# A minibinder against a fungal-type protein kinase domain

The target was a fungal-type protein kinase domain-containing protein from Agaricomycetidae.

Target sequence: MRGKHNRPLRKAITTGAYNILLGHAFPVVDGYVVHPQVAPVDFRRDALDFVVYFRIDLHRIPVFFVEVKTALAIKNLSARADADDQMRLRLRQLFDQSLTELHGISALGTRLCFYCLDKNTESLTPRPIPQIAAYINDTAPADRWDADILTDDGFNRFMNIVEHVKALAAVEGV

Starting binder: QLDEEERLFLRLILRVFRSIISKASSSERAREARRAIEKLINAIERILDDDDDDDDDIEMIFYILGENPEELLEIMEILIR

Here is the predicted structure of the unmutated complex.
């Protein structure tokens, strides 16, 4: 029985990797809560995603989020488009409750695309590429997942965003 | 026996553990927590080396990541303090 043995083992490793990364990046003792999100509707959609909250008294402010999909998704045009759509939906869902900047990461395995919505400028990066009805176009080009967290550059880019978010939380959360 | 995706995520875990170890505090409790993380690092390195035929390493990683992640996160925070 080789092959795709142990859904629990694969799930433990994939969920655990980003849970540990985010727990290291956003420590509980500094007022952060890393919350794995079960899908918006319990069992209908696999949502391997995490929302990081900064706790102020009895309230929780979403400050960061990560949505994780299989590494194979980067090779598939429709899978990248779905991942991009899901990120933009989550940005809208969290927007009103967040700090002045809401940052998120789309992770296709260890390959990262960084998203940011700035409330003051209403700037959303990466900018959406419109779908063209006349033909199938690539609305989420693979080169947008341009950081690999396994490299020094990718890991440093991730940690730099984390430190920026924590600085915003310290100023805006009180 | 591990597929490529599982190996990819184990490398991420390894990178996080190595980052934490580089900043370990000097307290007595930090020494025990360091040793625990180093044991996990060594187990993951054996698994990734493909020379490891011992399923005990895989079962240990599964238990810690899947069954008891809160204890692991607590150990990690001791090292940063």
């Amino acid at each position: 029985m080789r092959g795709k043995h142990n859904r629990p083992l694969r799930k433990a490793i994939t969920t655990g990797a980003y849970n540990i990364l985010l727990g290291h990046a956003f420590p509980v003792v500094d007022g952060y809560v890393v919350h794995p999100q079960v899908a918006p509707v319990d069992f209908r959609r696999d949502a391997l995603d995490f929302v990081v909250y900064f706790r102020i008294d009895l309230h929780r402010i979403p400050v960061f989020f990560v949505e994780v999909k299989t590494a194979l998704a980067i090779k598939n045009l429709s899978a990248r488009a779905d991942a991009d759509d899901q990120m933009r939906l989550r940005l809208r869902q969290l927007f009103d409750q967040s700090l002045t900047e809401l940052h998120g990461i789309s992770a296709l395995g260890t390959r990262l695309c960084f998203y940011c919505l700035d409330k003051n400028t209403e700037s959303l990066t990466p900018r959406p590429i419109p779908q063209i009805a006349a033909y199938i176009n690539d609305t989420a080009p693979a080169d947008r997942w341009d950081a690999d967290i396994l490299t020094d550059d990718g890991f440093n880019r991730f940690m730099n965003i984390v430190e920026h978010v924590k600085a915003l939380a310290a100023v805006e959360g009180v | 026996q591990l597929d490529e995706e599982e190996r990819l995520f184990l490398r991420l875990i390894l990178r996080v553990f190595r980052s934490i170890i580089s900043k370990a505090s000097s307290s007595e409790r930090a020494r025990e927590a360091r040793r625990a993380i180093e044991k996990l690092i060594n187990a993951i390195e054996r698994i990734l080396d493909d020379d490891d035929d011992d399923d005990d390493d895989i079962e240990m990683i599964f238990y810690i990541l899947g069954e008891n992640p809160e204890e692991l996160l607590e150990i990690m925070e001791i090292l940063i303090r």

Every structure and binding change here came from a computer model judging predicted interfaces, and none was measured.

## Polar contacts of the binder

The first step swapped binder Asp3 to Tyr and Arg15 to Tyr. Asp3 had formed a salt bridge with target Arg10, while Arg15 had paired with target Asp152 and touched Leu150 and Phe155. With these swaps, predicted binding got worse. Tyr3 shifted to target Arg7, Pro8 and Leu9, and Tyr15 kept only Phe155. Losing the charge pairs probably hurt, though neither swap was tried alone.

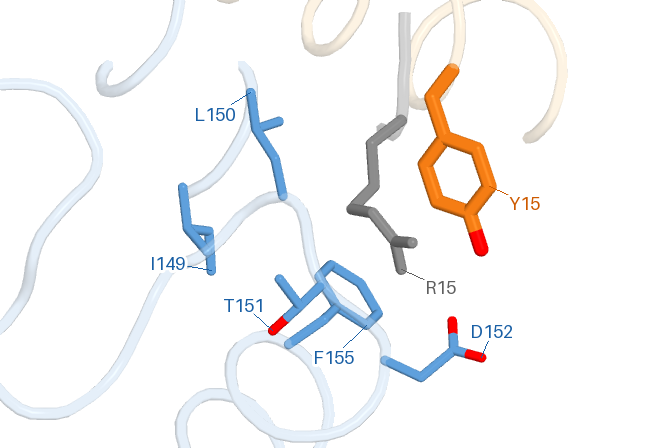
Arg15 to Tyr near target Leu150, Asp152 and Phe155, with the old side chain gray, the new one orange and the target's residues blue. Here and below, any dashes link polar atoms that lie close in one sampled model; only those that persist from model to model count as bonds in the text.

Still from the starting design, we swapped Leu8 to Ile and Glu77 to Gln. Leu8 had rested against target Gly109, Thr110 and Leu150, and Glu77 had hydrogen-bonded to the target's Val28 backbone. The computed verdict was detrimental. Gln77 kept that bond, but Ile8 reached only Thr110, so the earlier-branching side chain may have fitted less well.

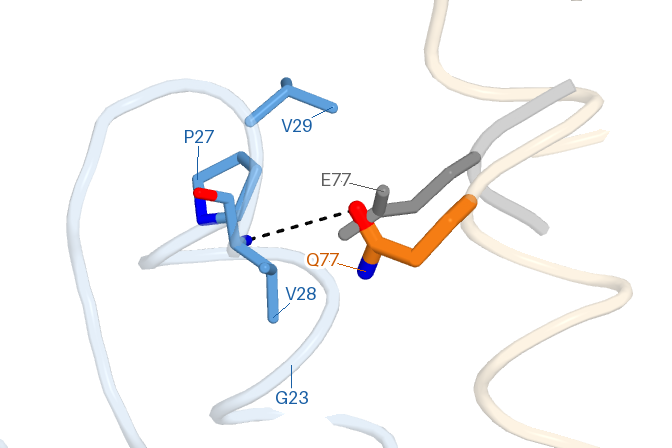
Glu77 to Gln beside target Pro27, Val28 and Val29.

## Helix 4 and the front of helix 1

Next came Leu72 to Asn, where the helix 4 leucine had leaned on target Ile20. The variant was predicted to bind on par with the baseline, and we left it behind. Asn72 found no lasting partner, which suggested that this hydrophobic contact was dispensable.

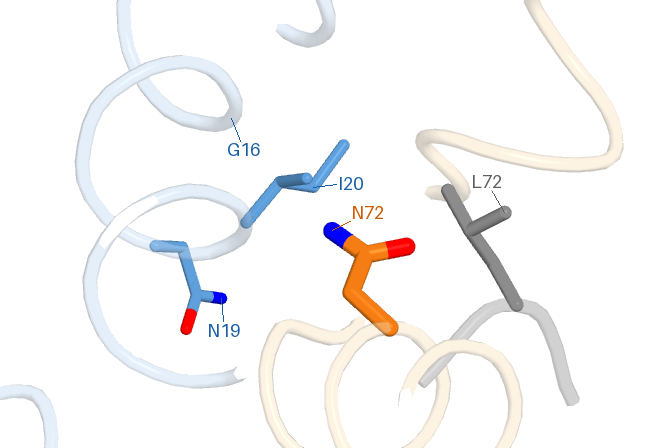
Leu72 to Asn near target Gly16, Asn19 and Ile20, with the old binder laid onto the new pose.

Then we swapped Glu5 to Tyr. The glutamate had hydrogen-bonded to target Thr70 and the backbone of Ala71. Edited this way, the binder was expected to bind far less strongly. Tyr5 lay against target Ala71 and Leu72 without either bond, so a ring was apparently a poor substitute for the carboxylate.

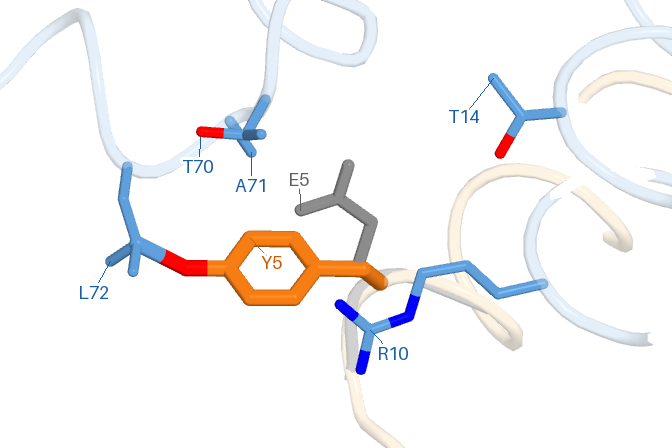
Glu5 to Tyr near target Thr70, Ala71 and Leu72.

The fifth step paired Leu12 to Phe with Leu65 to Gly. Leu12 had nestled among target Ala17, Tyr18 and Ile149, and Leu65, on helix 3, had covered target Ala12 and Ile13. Here, modelled binding got worse. Phe12 kept its neighbours and added target Leu21, while Gly65 only grazed the target. Glycine removes a side chain and tends to loosen helices, making it a plausible but unproven culprit.

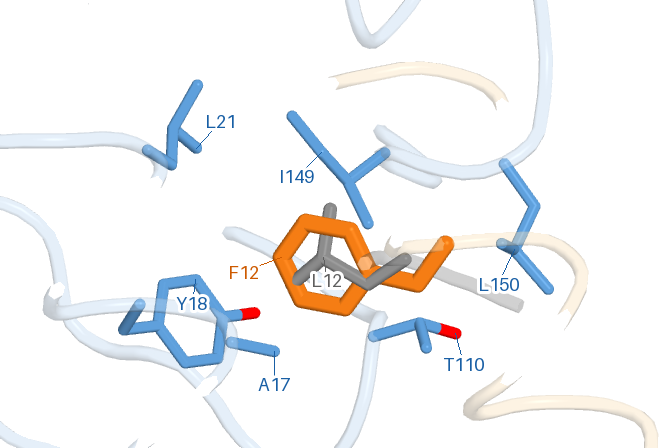
Leu12 to Phe among target Ala17, Tyr18, Leu21 and Ile149.

We then combined Glu5 to Val with Leu72 to Phe, changing the partners of target Thr70 and Ala71 and of target Ile20. The model judged this strongly detrimental. Phe72 still met Ile20, but Val5 made no hydrogen bonds and touched only target Arg10. That echoed the tyrosine result and pointed toward position 5.

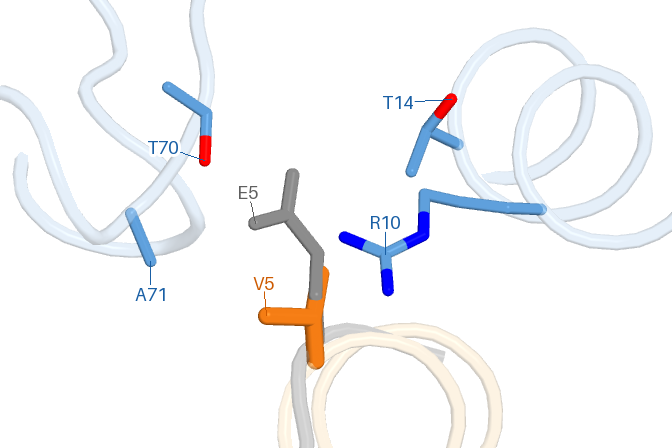
Glu5 to Val near target Arg10, Thr70 and Ala71.

## Along helix 1

Step seven swapped the binder's Ile20 to Gln, where the isoleucine had sat against target His24. This variant was predicted to bind more strongly, and it became the baseline. Gln20 hydrogen-bonded to His24, and binder Lys23 and Leu73 picked up target His24 and Asn19, respectively. An amide probably suited the polar imidazole better than a hydrocarbon did.

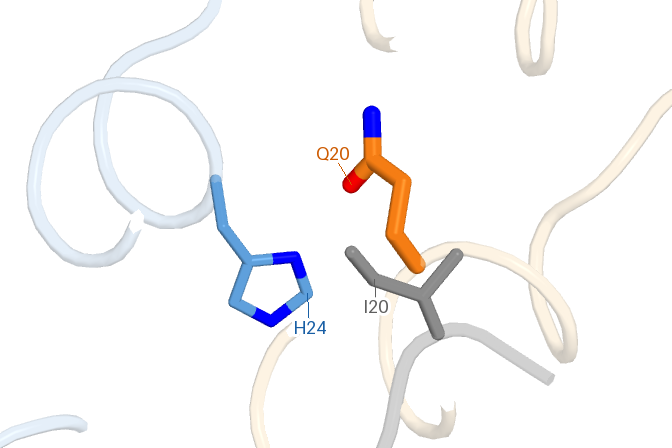
Ile20 to Gln beside target His24.

On that design, we swapped Phe9 to Lys and Lys23 to Asp. Phe9 had spread across target Ile13, Thr14, Ala17, Tyr18 and Gly109, and Lys23 had touched His24. So edited, the binder was expected to hold the target far less tightly. Lys9 retained only Thr14 and Ala17, and Asp23 hardly reached His24. Trading a ring for a charge in a largely nonpolar site was likely the greater cost.

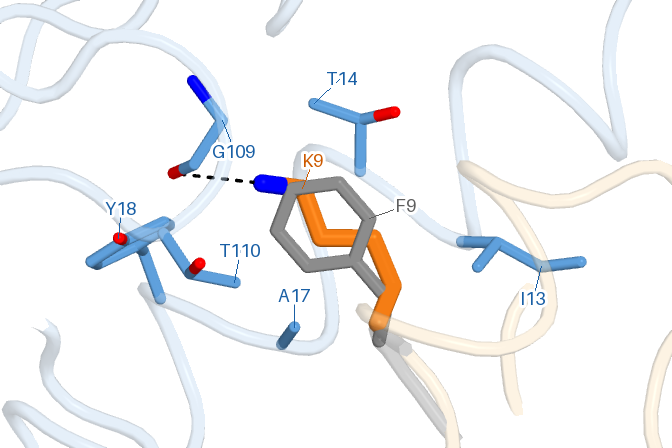
Phe9 to Lys among target Ile13, Thr14, Ala17, Tyr18 and Gly109.

Next was Leu8 to Phe, with the leucine now touching just target Leu150. For this swap, predicted binding got worse. Phe8 reached target Thr110 as well as Leu150, while binder Ser19 stopped resting on His24. The contacts did not clearly explain the decline, but extra hydrophobic bulk had not helped.

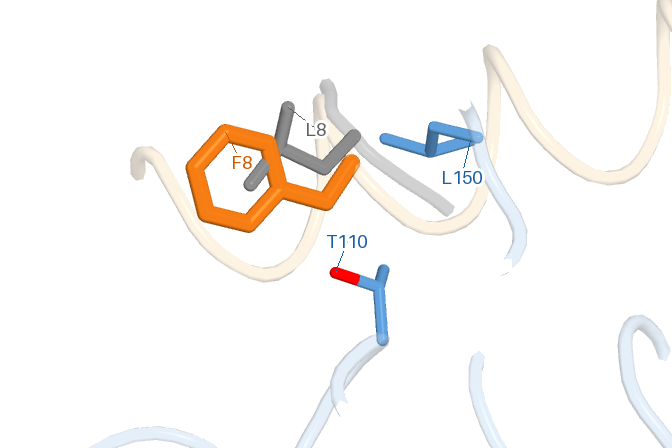
Leu8 to Phe beside target Thr110 and Leu150.

We moved to Arg11 to Gln, at another residue lying against target Leu150. The computed verdict was inconsequential, and the baseline stayed. Gln11 made the same contact, so the positive charge seemed unnecessary here.

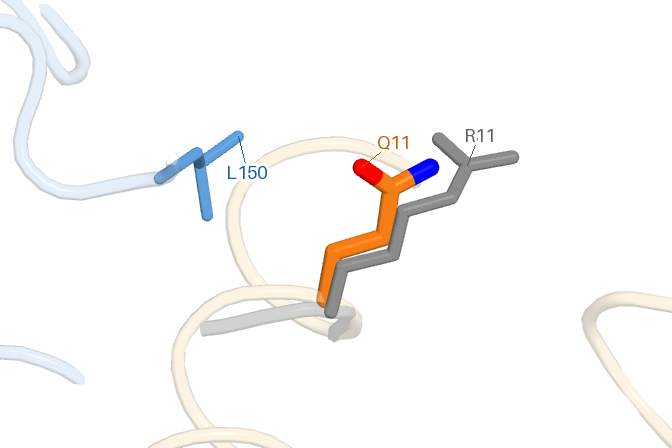
Arg11 to Gln beside target Leu150.

Step eleven joined Leu12 to Gln with Gln20 to Lys. Leu12 had contacted target Ala17, Tyr18, Ile149 and Leu150, and Gln20 had bonded to His24. The variant was predicted to bind far more weakly than the baseline. The model could not place it reliably, leaving its contacts unknown. A polar group in the hydrophobic patch, the loss of the amide beside His24, or both could have been responsible.

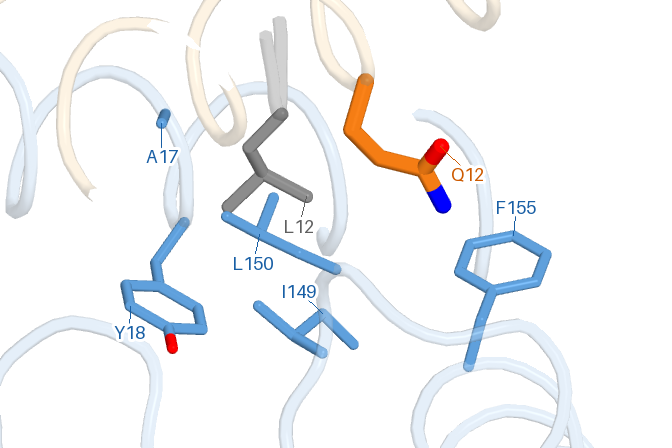
Leu12 to Gln near target Ala17, Tyr18, Ile149 and Leu150.

Then came Glu6 to Ala and Phe17 to Trp, whose original side chains had met target Ile13 and Ile20, respectively. With both swaps, the binder was expected to bind much less strongly. Ala6 only brushed target Arg10 and Ile13, Trp17 stayed on Ile20, and binder Ser19 lost its hold on His24. Either the trimmed side chain or the larger ring may have unsettled helix 1.

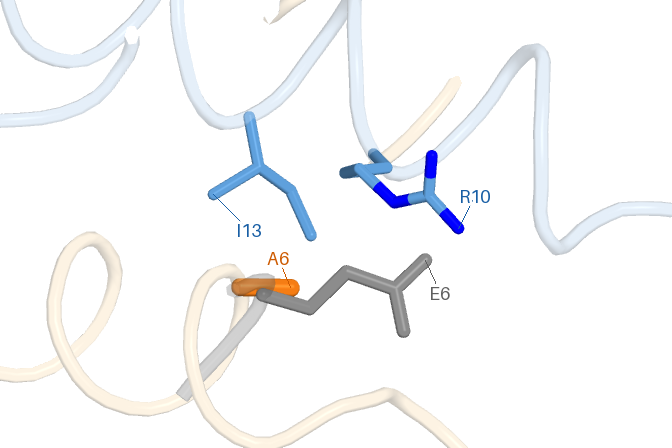
Glu6 to Ala near target Arg10 and Ile13.

## Helix 3 and the front of helix 1

We next swapped Glu59 to Ile, at a helix 3 position with no consistent target partner. Predicted binding stayed where it was, and so did the baseline. Ile59 found no partner either, which probably explained the indifference.

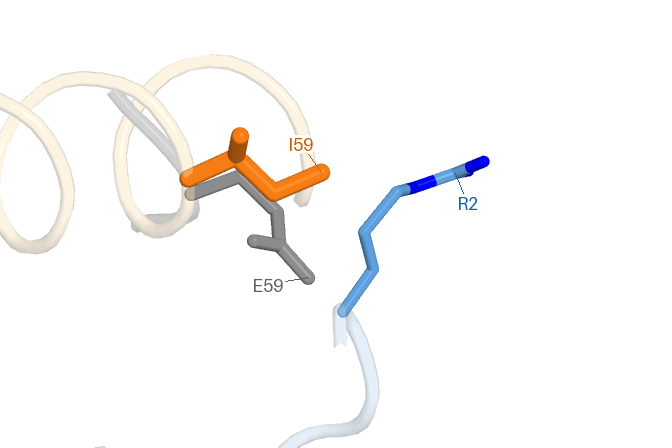
Glu59 to Ile, shown with target Arg2.

The following step swapped Glu5 to Asp and Leu10 to Arg. Glu5 had been bonded to target Arg10, Thr70 and Ala71, while Leu10 had only skimmed target Ile13. The computed verdict was strongly detrimental. No trustworthy arrangement of the complex emerged. Aspartate keeps the charge but may have lacked the reach, and the arginine could also have contributed.

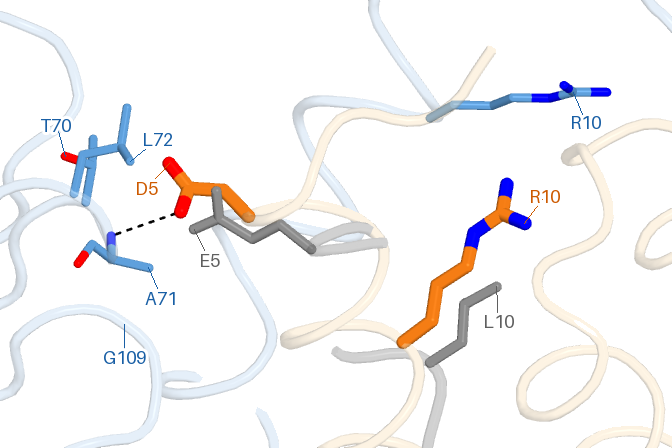
Glu5 to Asp and Leu10 to Arg near target Arg10, Thr70 and Ala71.

Then we tried Leu10 to Ala with Leu65 to Arg. Leu10 had that light touch on target Ile13, and Leu65 had lain over target Ile13 and Gly16. This variant was predicted to bind far more weakly, and its placement was again uncertain. A large charged residue may have suited the nonpolar surface poorly, or Leu10 may have supported the binder's own fold.

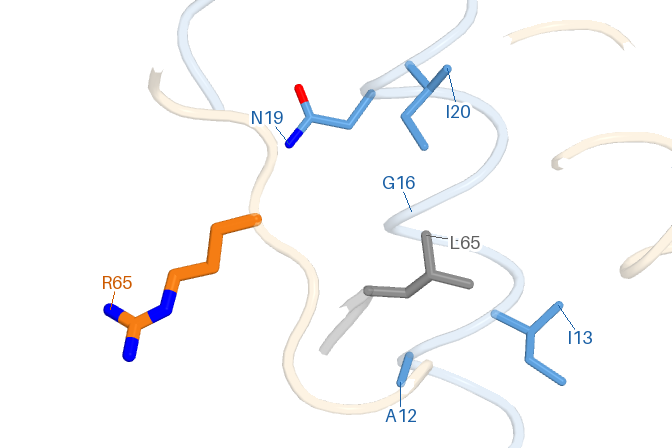
Leu65 to Arg near target Ala12, Ile13 and Gly16, with the variant laid onto the earlier design's pose.

## Around target Leu150 and Ile20

Step sixteen swapped Leu8 to Arg and Arg15 to Lys. Leu8 had touched target Leu150, and Arg15 had paired with target Asp152 while resting on Phe155. With this pair, the binder was expected to bind more strongly, and it became the baseline. Arg8 kept Leu150, hydrogen-bonded to target Thr110 and formed a salt bridge with Asp148, while Lys15 preserved its predecessor's contacts. The new polar partners, which neither Ile8 nor Phe8 could offer, were the likely reason, although the swaps were never separated.

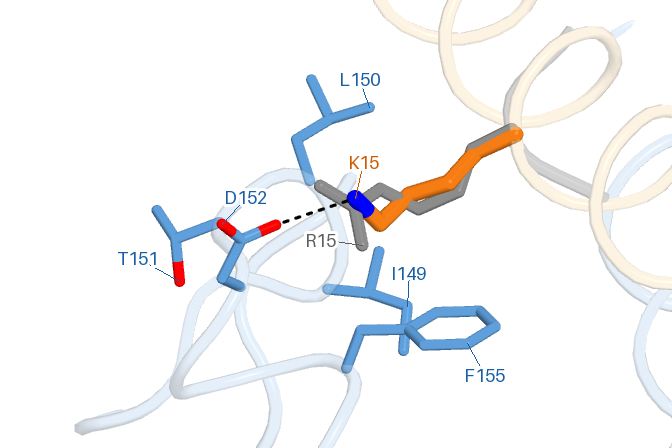
Arg15 to Lys beside target Asp152 and Phe155.

From there we swapped Met76 to Gln, where the helix 4 methionine had lain across target Ile20 and His24. Now predicted binding got much worse. Gln76 hydrogen-bonded to the backbone of target Ile20, but the methionine's packing disappeared, as did the bond from binder Gln20 to His24. The new bond apparently could not replace the nonpolar cover.

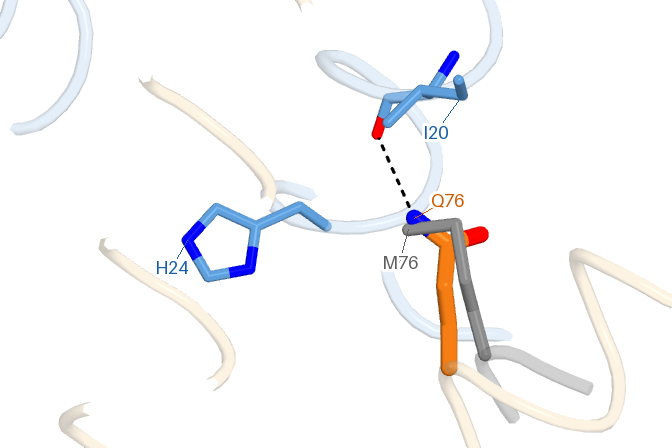
Met76 to Gln beside target Ile20 and His24.

## The whole interface

The best design overall carried Leu8 to Arg, Arg15 to Lys and Ile20 to Gln. It was predicted to bind far better than the starting binder, with a confidently modelled interface.

Final binder: QLDEEERRFLRLILKVFRSQISKASSSERAREARRAIEKLINAIERILDDDDDDDDDIEMIFYILGENPEELLEIMEILIR

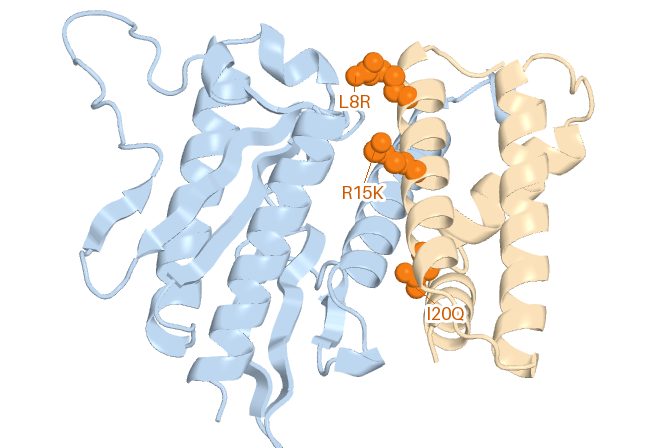
The final complex, with the target pale blue, the binder pale orange and the side chains that differ from the start as orange spheres.

The predictions favored a hydrophobic centre: binder Phe9 and Leu12 against the patch around target Ala17, Tyr18 and Ile149, Leu65 near target Gly16, and Met76 across target Ile20 and His24. Of these, only Met76 was changed alone. Around that centre, they favored matched polar groups, with Gln20 facing target His24, Arg8 reaching target Asp148 and Thr110, and a positive residue at 15 facing target Asp152.

They also favored keeping binder Glu5, since every variant that replaced it fared far worse, although its hydrogen bonds were not evident in the final model. Binder positions 11, 59 and 72 tolerated Gln, Ile and Asn, respectively. The changes to avoid, by these predictions, were polar or charged residues in the hydrophobic centre, an aromatic ring at 5 or 8, and giving up the charge pairs at 3 and 15 together.